# Tuning a nanobody against a Bacillus GntR domain

The target is a GntR C-terminal domain-containing protein from Bacillus sp. AFS040349, possibly just one domain of it. The site is mostly helical, with acidic E14, E17 and E18, polar Q37, H40 and S41, and hydrophobic L38, M44 and W64.

Target sequence: MGMERIKKHGIDTELLEEMQNILKQMKEVKDVYSYTQLNHSFHMCLINMSKSETVKNMYLRLGWPLLRIQSVSFAKEGNIEKSINEHQLIINLLNEQKLDELSDLIVKHNEDVIVSVQKVLRS

Starting nanobody: QVQLVESGGGLVQPGRSLRLSCAASGYIISFMPMAWYRQAPGKQRELVASISTSGRIKYADSVKGRFTISRDNGKNTVYLQMNSLKPEDTAVYYCNVEWFDYWGQGTQVTVSS

Backbone model:
């Protein structure tokens, strides 16, 4: 969904620069609270790059409740490192303009987030 | 929870200066873009200035050269320095974490002879 709009409109280099700075900070922070805020900013960059107001508004309505659920997931061992690796891969594919591979990665990334949220809710 | 508290507004004569502050809590201002917006009576809210996480700054054309946005990460505070104020700058000024759609209560700036 968001990837089809990126393919149509091209890559916003200002947003890509922002994503790279956010990833740098994600690698530097030590606490789950800071990481979760940076993760939200990373996803907002992707959403804004798609230029979809509908997706943006849906994500904003989730707001703080979503961050609270994500922070529980990020507190589990290994999940922050997995997230950093996935965000780095997203940036690499954007830099290389490999948009088809990026689309597949974003779909898998979203599926993994859903599974993680379901596990937290079932706990 | 996130709180944004604007301060520094007031009544001033044209040509004078004011400095607005936006103190944030529950949120780290360097992790997301921060912005100042304003809304005059009967008008829509408009962007005045923004600063990105990497430090990229944007201004509305109507304030370029007169207003300066800045941030102090140590104080978790965003500033708007407003020089050469004009009557058309009269508005309630809000700081905003746009990517959370979160707003302060605003601070009134009135520029009047």
């Amino acid at each position: 969904m968001g990837m089809e709009r990126i393919k149509k409109h091209g890559i916003d280099t200002e947003l890509l620069e922002e994503m790279q700075n956010i990833l740098k900070q994600m690698k530097e922070v030590k606490d789950v609270y800071s990481y979760t805020q940076l993760n939200h900013s990373f996803h907002m960059c992707l959403i804004n790059m798609s230029k979809s107001e509908t997706v943006k508004n849906m994500y904003l309505r989730l707001g703080w409740p979503l961050l609270r659920i994500q922070s529980v997931s990020f507190a589990k061992e290994g999940n922050i490192e997995k997230s950093i690796n996935e965000h780095q891969l997203i940036i690499n594919l954007l830099n290389e303009q490999k948009l088809d591979e990026l689309s597949d990665l974003i779909v898998k990334h979203n599926e993994d987030v859903i599974v993680s949220v379901q596990k937290v809710l079932r706990s | 929870q996130v709180q944004l508290v604007e301060s520094g507004g007031g009544l001033v004569q044209p040509g004078r200066s004011l400095r607005l502050s936006c103190a944030a809590s529950g949120y780290i201002i360097s992790f997301m873009p921060m912005a100042w917006y304003r809304q005059a009576p009967g008008k829509q809210r408009e962007l005045v200035a923004s600063i990105s996480t990497s430090g990229r700054i944007k201004y509305a054309d109507s304030v370029k050269g007169r207003f300066t946005i800045s941030r102090d990460n140590g104080k978790n505070t965003v500033y708007l320095q407003m020089n050469s104020l004009k009557p058309e700058d009269t508005a309630v000024y809000y700081c905003n974490v746009e990517w959370f759609d979160y707003w302060g209560q605003g601070t009134q700036v009135t520029v009047s002879s």

Numbering runs sequentially along each chain rather than following an antibody scheme. All structures and binding outcomes here are computational estimates, and none has been measured. Each design is built on and compared with the best so far, called the parent.

## 1. G26L+F31I

In the binder's CDR1, G26 makes a backbone hydrogen bond to target Y33. F31 packs against target Q25, S34, Q37 and L38, while its backbone bonds to S41. What happens if we introduce G26L+F31I?

Predicted binding drops sharply, with no reliable pose, so the parent stays. Isoleucine may be too small to replace the ring, or leucine may hinder a backbone shape that glycine allows.

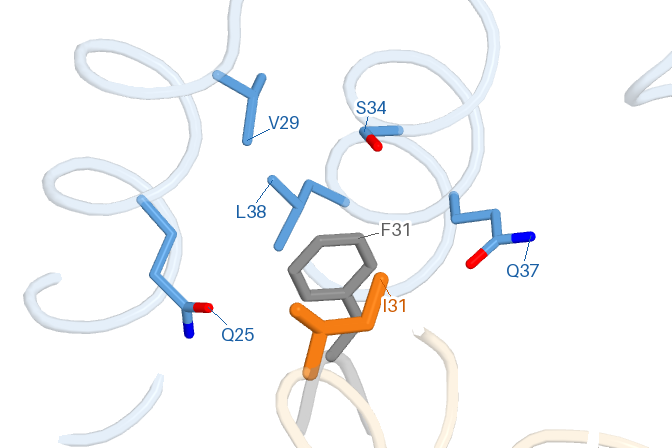
F31I on the parent's pose near target Q25, Q37 and L38, with the old side chain gray, the new one orange and target residues blue. Only one of the repeated predictions is pictured each time, with dashes for its possible hydrogen bonds; a bond that most other predictions lack is treated as absent in the text.

## 2. S52N+F100Q

S52 in CDR2 only grazes target E18, while F100 in CDR3 rests against target H40, W64 and L67. What is the verdict on S52N+F100Q?

It is roughly neutral in the prediction, and the parent is kept. N52 packs and hydrogen-bonds with E18. Q100 bonds to H40 and keeps W64 but leaves L67, and binder T53 and W99 each lose a backbone bond. Polar gains plausibly offset the losses.

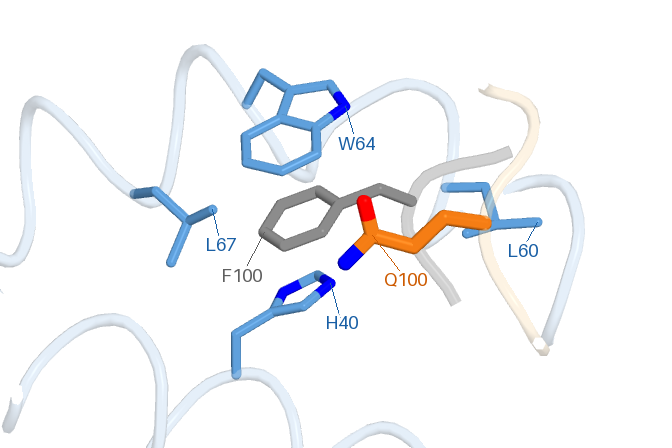
F100Q beside target H40, W64 and L67.

## 3. F31L+E98S

F31 lies against target Q25, S34, Q37 and L38, and E98 in CDR3 just brushes target K56 and L60. Should F31L+E98S be considered a gain-of-binding variant?

No, it is predicted to lose heavily, finds no dependable pose and is dropped. Leucine is hydrophobic but lacks a broad, flat face. Removing a negative charge near K56 could also contribute.

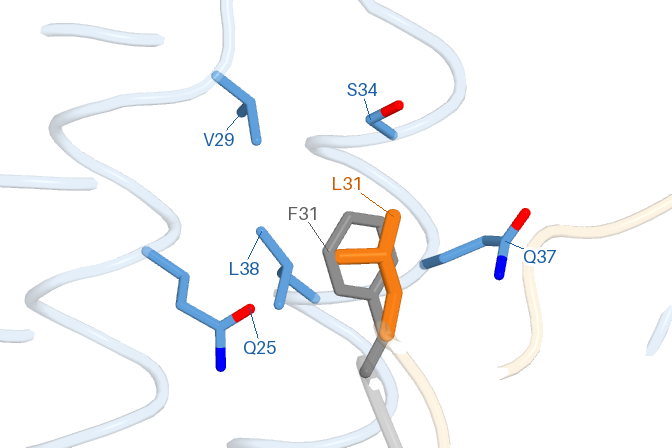
F31L beside target Q25, S34, Q37 and L38.

## 4. K58P+W99Y

K58 in CDR2 forms a salt bridge with target E14. W99 in CDR3 packs on target S41, M44 and C45, with a backbone bond to H40. How does binding respond to K58P+W99Y?

Predicted binding increases, making this the new parent. P58 has no stable contact, while Y99 shifts to target L15 and N48, its backbone bonding to N48 and K56. Binder Y27 gains a hydrogen bond to S41. The smaller ring may let the loops settle differently, though neither mutation is tested alone.

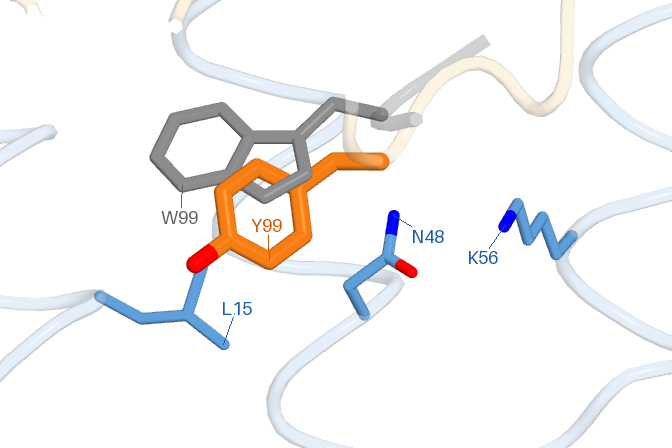
W99Y near target L15, N48 and K56, with the old binder laid onto the new pose.

## 5. P33Y+P58K

P33 in CDR1 packs against target E18, and P58 has no lasting partner. How should we judge P33Y+P58K?

The model finds it strongly detrimental, with no trustworthy pose, so it is discarded. Lysine was accommodated at 58 in the starting design, which points suspicion at tyrosine. It may crowd E18 or loosen a loop that proline stiffens.

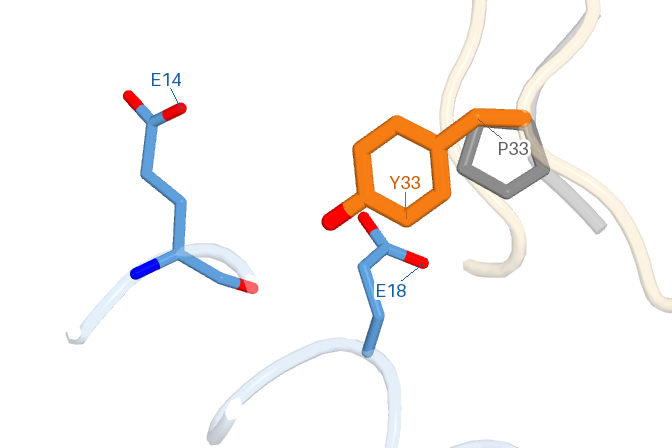
P33Y on the parent's pose near target E14 and E18.

## 6. I28M+S54G

I28 in CDR1 touches target Y33 and makes a backbone bond to Q37. S54 in CDR2 hydrogen-bonds to target E17. Does I28M+S54G gain binding?

Yes, a gain is predicted, and both mutations carry forward. M28 keeps only the backbone bond, and G54 merely skims target N21. Meanwhile binder Y27 gains packing on H40 and bonds to the backbone of Q37 and S41. The mutated residues' own contacts do not explain the gain, so loop repositioning may be responsible.

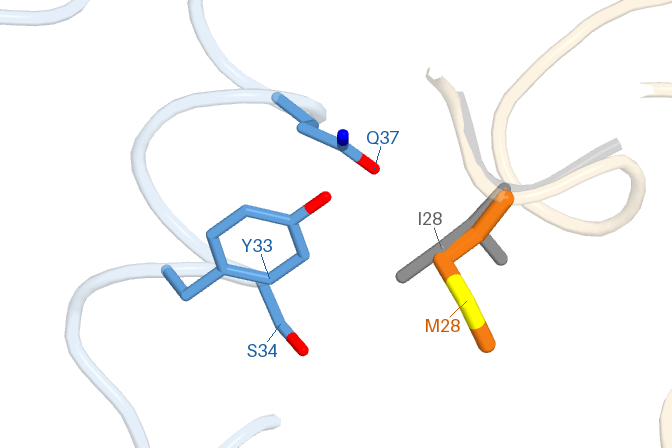
I28M beside target Y33, S34 and Q37.

## 7. F31V+G54Q

F31 still covers target Q25, S34, Q37 and L38, while G54 sits lightly by target N21. What follows if we make F31V+G54Q?

Computed binding falls steeply, no convincing pose emerges, and the parent stands. Valine probably cannot span the ring's patch, and glutamine may crowd the CDR2 turn.

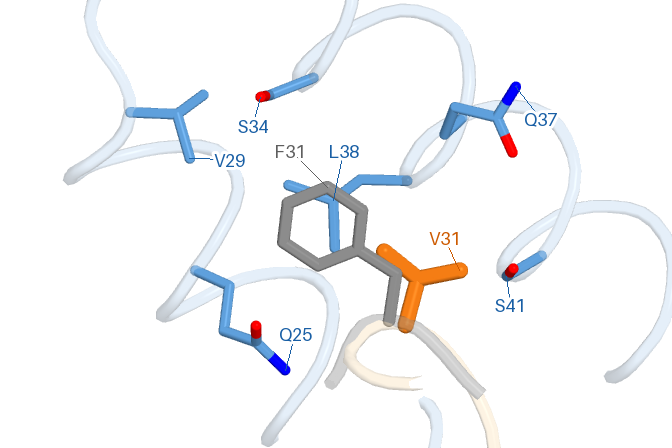
F31V beside target Q25, S34, Q37 and L38.

## 8. F31Y+F100H

F31 occupies the same patch, and in this parent F100 packs on target S41 and M44. What is the verdict on F31Y+F100H?

It is predicted to be very harmful and is not kept. Y31 hydrogen-bonds to S34 but loses Q25, while H100 keeps both neighbors. Binder V2, G26 and Y27 lose contacts with W64, Q37 and S41, respectively. The added hydroxyl may displace CDR1, although histidine could share the blame.

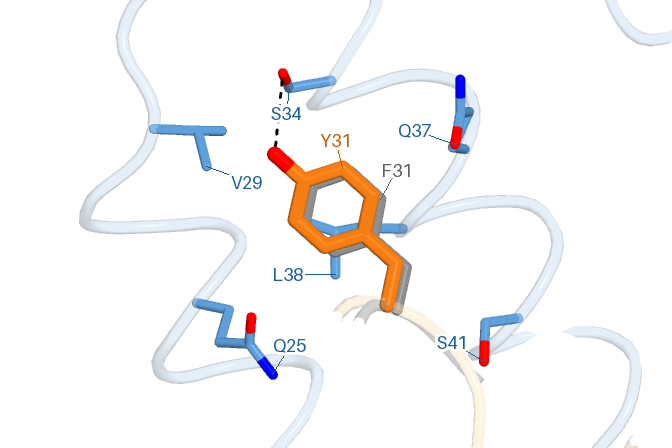
F31Y beside target Q25, S34, Q37 and L38.

## 9. G26A+Y99R

G26 now bonds through its backbone to target Q37. Y99 packs on target L15 and N48, with a backbone bond to N48. Is G26A+Y99R a gain-of-binding variant?

No, the model shows a large loss and no settled pose, so the parent remains. Arginine puts a charge beside hydrophobic L15, and even alanine's methyl group might restrict the backbone at 26.

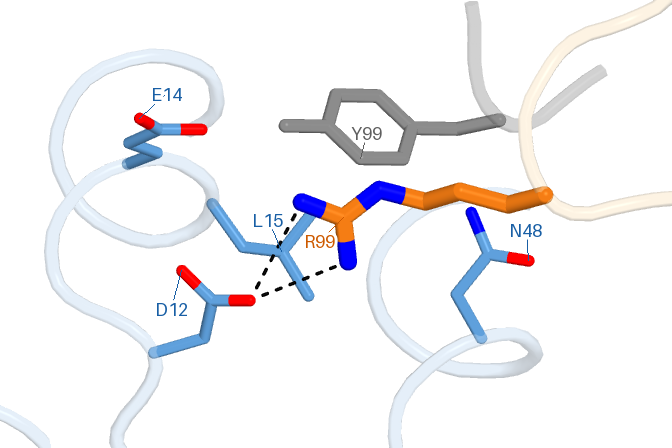
Y99R near target D12, E14, L15 and N48.

## 10. T53P+Y99V

T53 in CDR2 packs on target E18 and hydrogen-bonds to it through both backbone and side chain. Y99 lies against target L15 and N48. What does T53P+Y99V do to binding?

Predicted binding decreases greatly, without a credible pose, and the pair is dropped. Proline has neither a hydroxyl nor a backbone NH to offer E18, and valine has much less reach than tyrosine. Either could account for the loss.

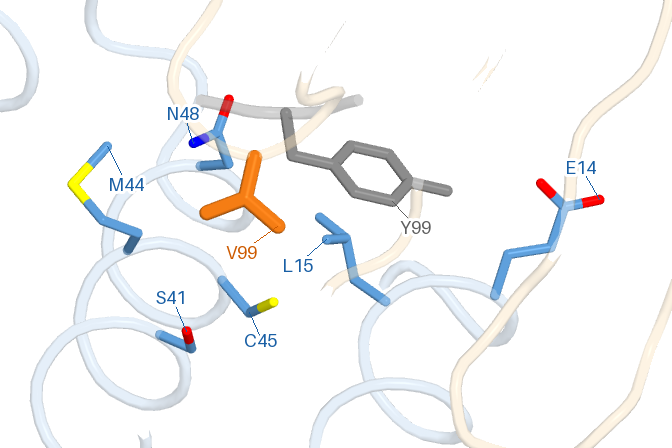
Y99V on the parent's pose near target L15, M44, C45 and N48.

## 11. M32H+Y99M

M32 in CDR1 makes only glancing contact with target S41, and Y99 still meets target L15 and N48. How does M32H+Y99M fare?

It is computed to be highly detrimental, with no clear pose, and the parent holds. Flexible methionine may be a poor substitute for a ring at 99, while the stiffer, more polar histidine may not fit at 32.

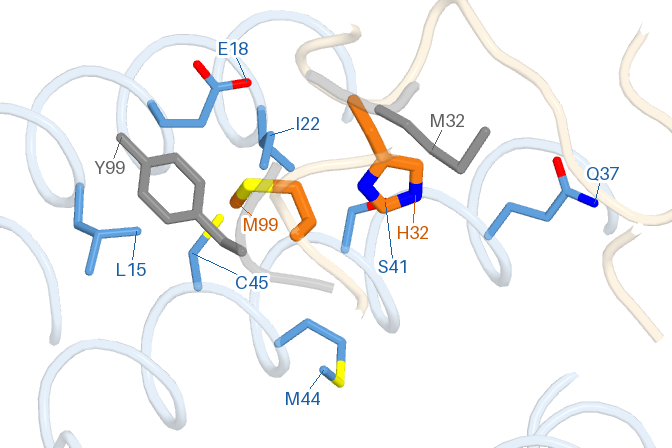
Y99M+M32H on the parent's pose near target L15, Q37, S41 and M44.

## 12. P33T+Y102K

P33 rests on target E18. Y102 in CDR3 packs on target L60 and W64 and hydrogen-bonds to W64. Should we count P33T+Y102K as a gain?

No, predicted binding is far weaker and the pose is unresolved, so neither mutation is kept. Lysine seems ill suited to that hydrophobic surface, and threonine gives up proline's rigidity.

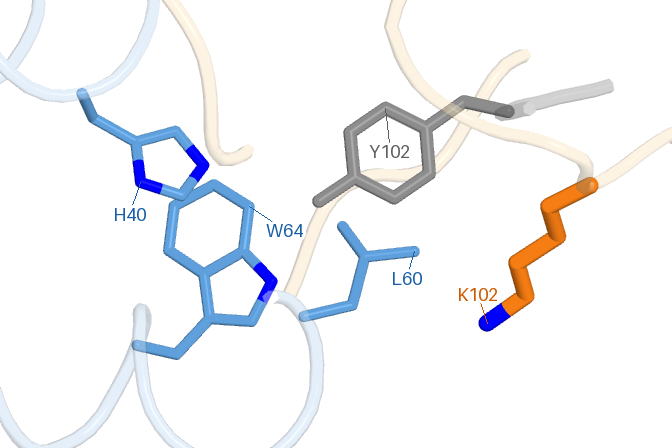
Y102K on the parent's pose near target H40, L60 and W64.

## 13. S52T+P58K

S52 hardly reaches target E18, and P58 still has no steady partner. What happens with S52T+P58K?

Predicted binding rises, and this becomes the parent. T52 remains marginal, but K58 restores the salt bridge to target E14. Binder F31 adds V29, M32 adds Q37 and T53 bonds to N21, while Y27 loses contacts with Q37 and H40. The charge pair plausibly helps, although design 4 improved while losing it, and threonine may contribute by shaping CDR2.

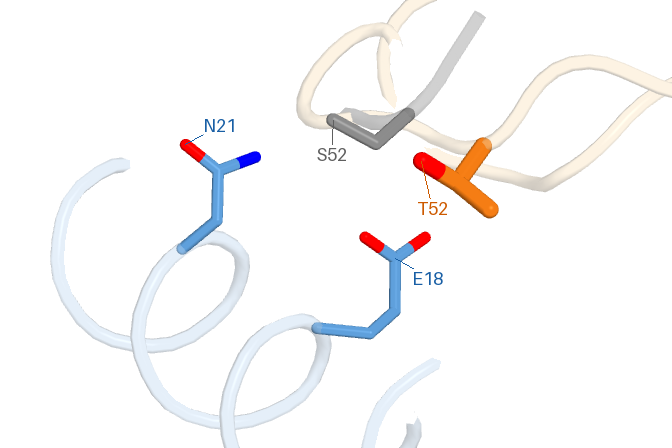
S52T beside target E18 and N21.

## 14. F31R+T53P

F31 now touches target Q25, V29, S34, Q37 and L38, and T53 hydrogen-bonds to target E18 and N21. What is the verdict on F31R+T53P?

The prediction is strongly unfavorable, with no reliable pose, so the parent is retained. Arginine brings charge toward hydrophobic V29 and L38, while proline removes hydrogen-bond donors. Two anchors are probably lost together.

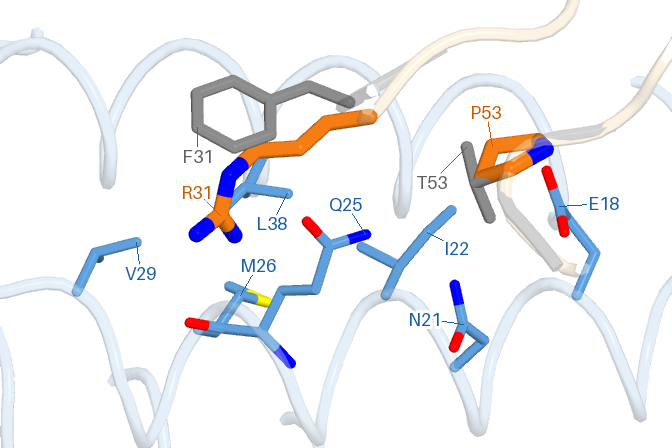
F31R+T53P on the parent's pose near target E18, N21, V29 and L38.

## 15. Y99W+F100Q

In this parent, Y99 packs on target S41, M44 and C45, with a backbone bond to H40. F100 lies against target H40, W64 and L67. Does Y99W+F100Q gain binding?

No, it shows a large predicted loss and is set aside. W99 shifts toward L15, E18 and N48, keeping C45. Q100 bonds to H40 and touches M44 but leaves W64 and L67, and binder F31 loses V29. The same two residues were tolerated in design 2, so their effect appears to depend on the surrounding loops.

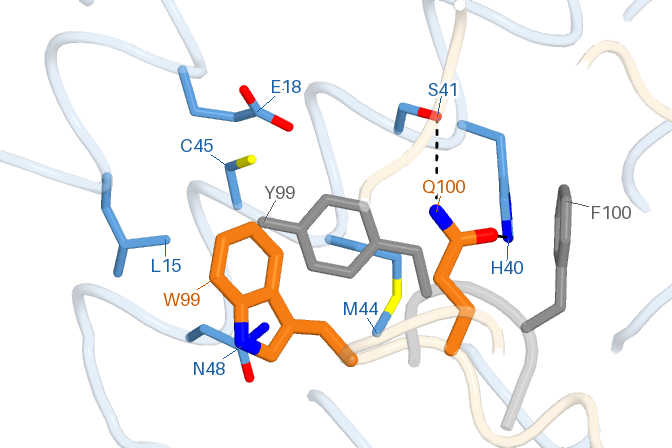
Y99W+F100Q near target L15, H40, M44 and C45, with the old binder laid onto the new pose.

## 16. M32F+K58S

M32 packs on target Q37 and S41, and K58 pairs with target E14. How does binding change with M32F+K58S?

It decreases markedly in the model, and the parent stays. F32 keeps both neighbors, but S58 has no stable contact, and binder E98 loses its bond to N48 and packing on K56. Earlier parents managed without the E14 salt bridge, so the bulkier ring at 32 may also matter.

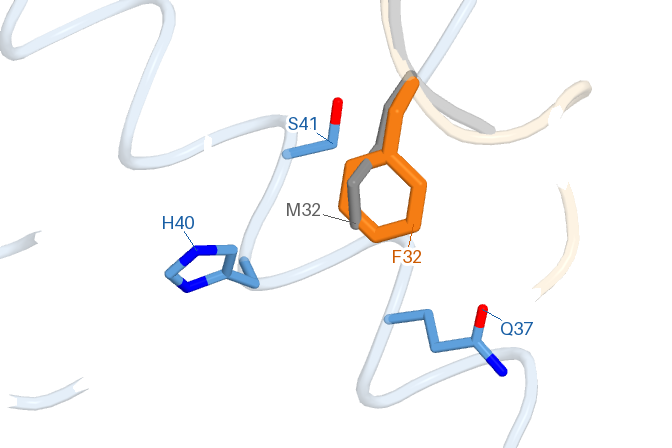
M32F beside target Q37, H40 and S41.

## What this target wants

The best design is number 13, which differs from the start by I28M+S52T+S54G+W99Y. It is predicted to bind far better than the starting nanobody, with moderate confidence in the interface.

Final sequence: QVQLVESGGGLVQPGRSLRLSCAASGYMISFMPMAWYRQAPGKQRELVASITTGGRIKYADSVKGRFTISRDNGKNTVYLQMNSLKPEDTAVYYCNVEYFDYWGQGTQVTVSS

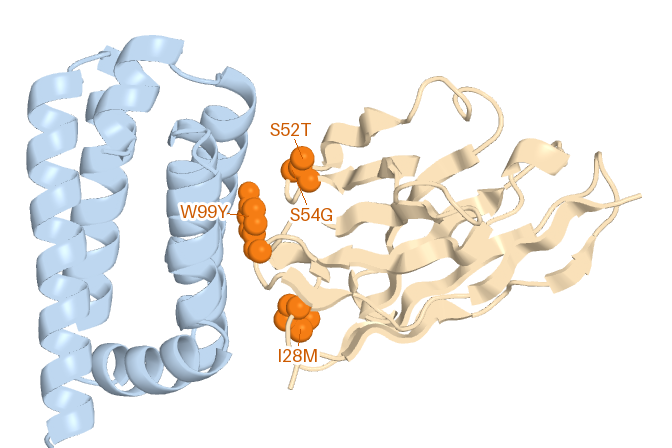
The final complex, with the target pale blue, the binder pale orange and side chains that differ from the start as orange spheres.

Every design changed two positions, so single-residue lessons are inferences. In CDR1, the predictions favor phenylalanine at 31, spread across target Q25, V29, S34, Q37 and L38. Every design that replaced it, even with tyrosine, did much worse. They also favor keeping G26, M32 and P33, with the backbones of G26 and M28 bonding to target Q37.

In CDR2, they favor T53 hydrogen-bonding to target E18 and N21, a small residue at 54, and positive R56 and K58 facing the acidic E14 and E17 patch. The K58 salt bridge looks useful but not essential.

In CDR3, they favor aromatic rings: Y99 against target S41, M44 and C45, and F100 against H40, W64 and L67. Binder E98 adds a salt bridge to target K56.

The predictions argue against proline at 53, non-aromatic residues at 99, lysine at 102, and any replacement of F31 tried here.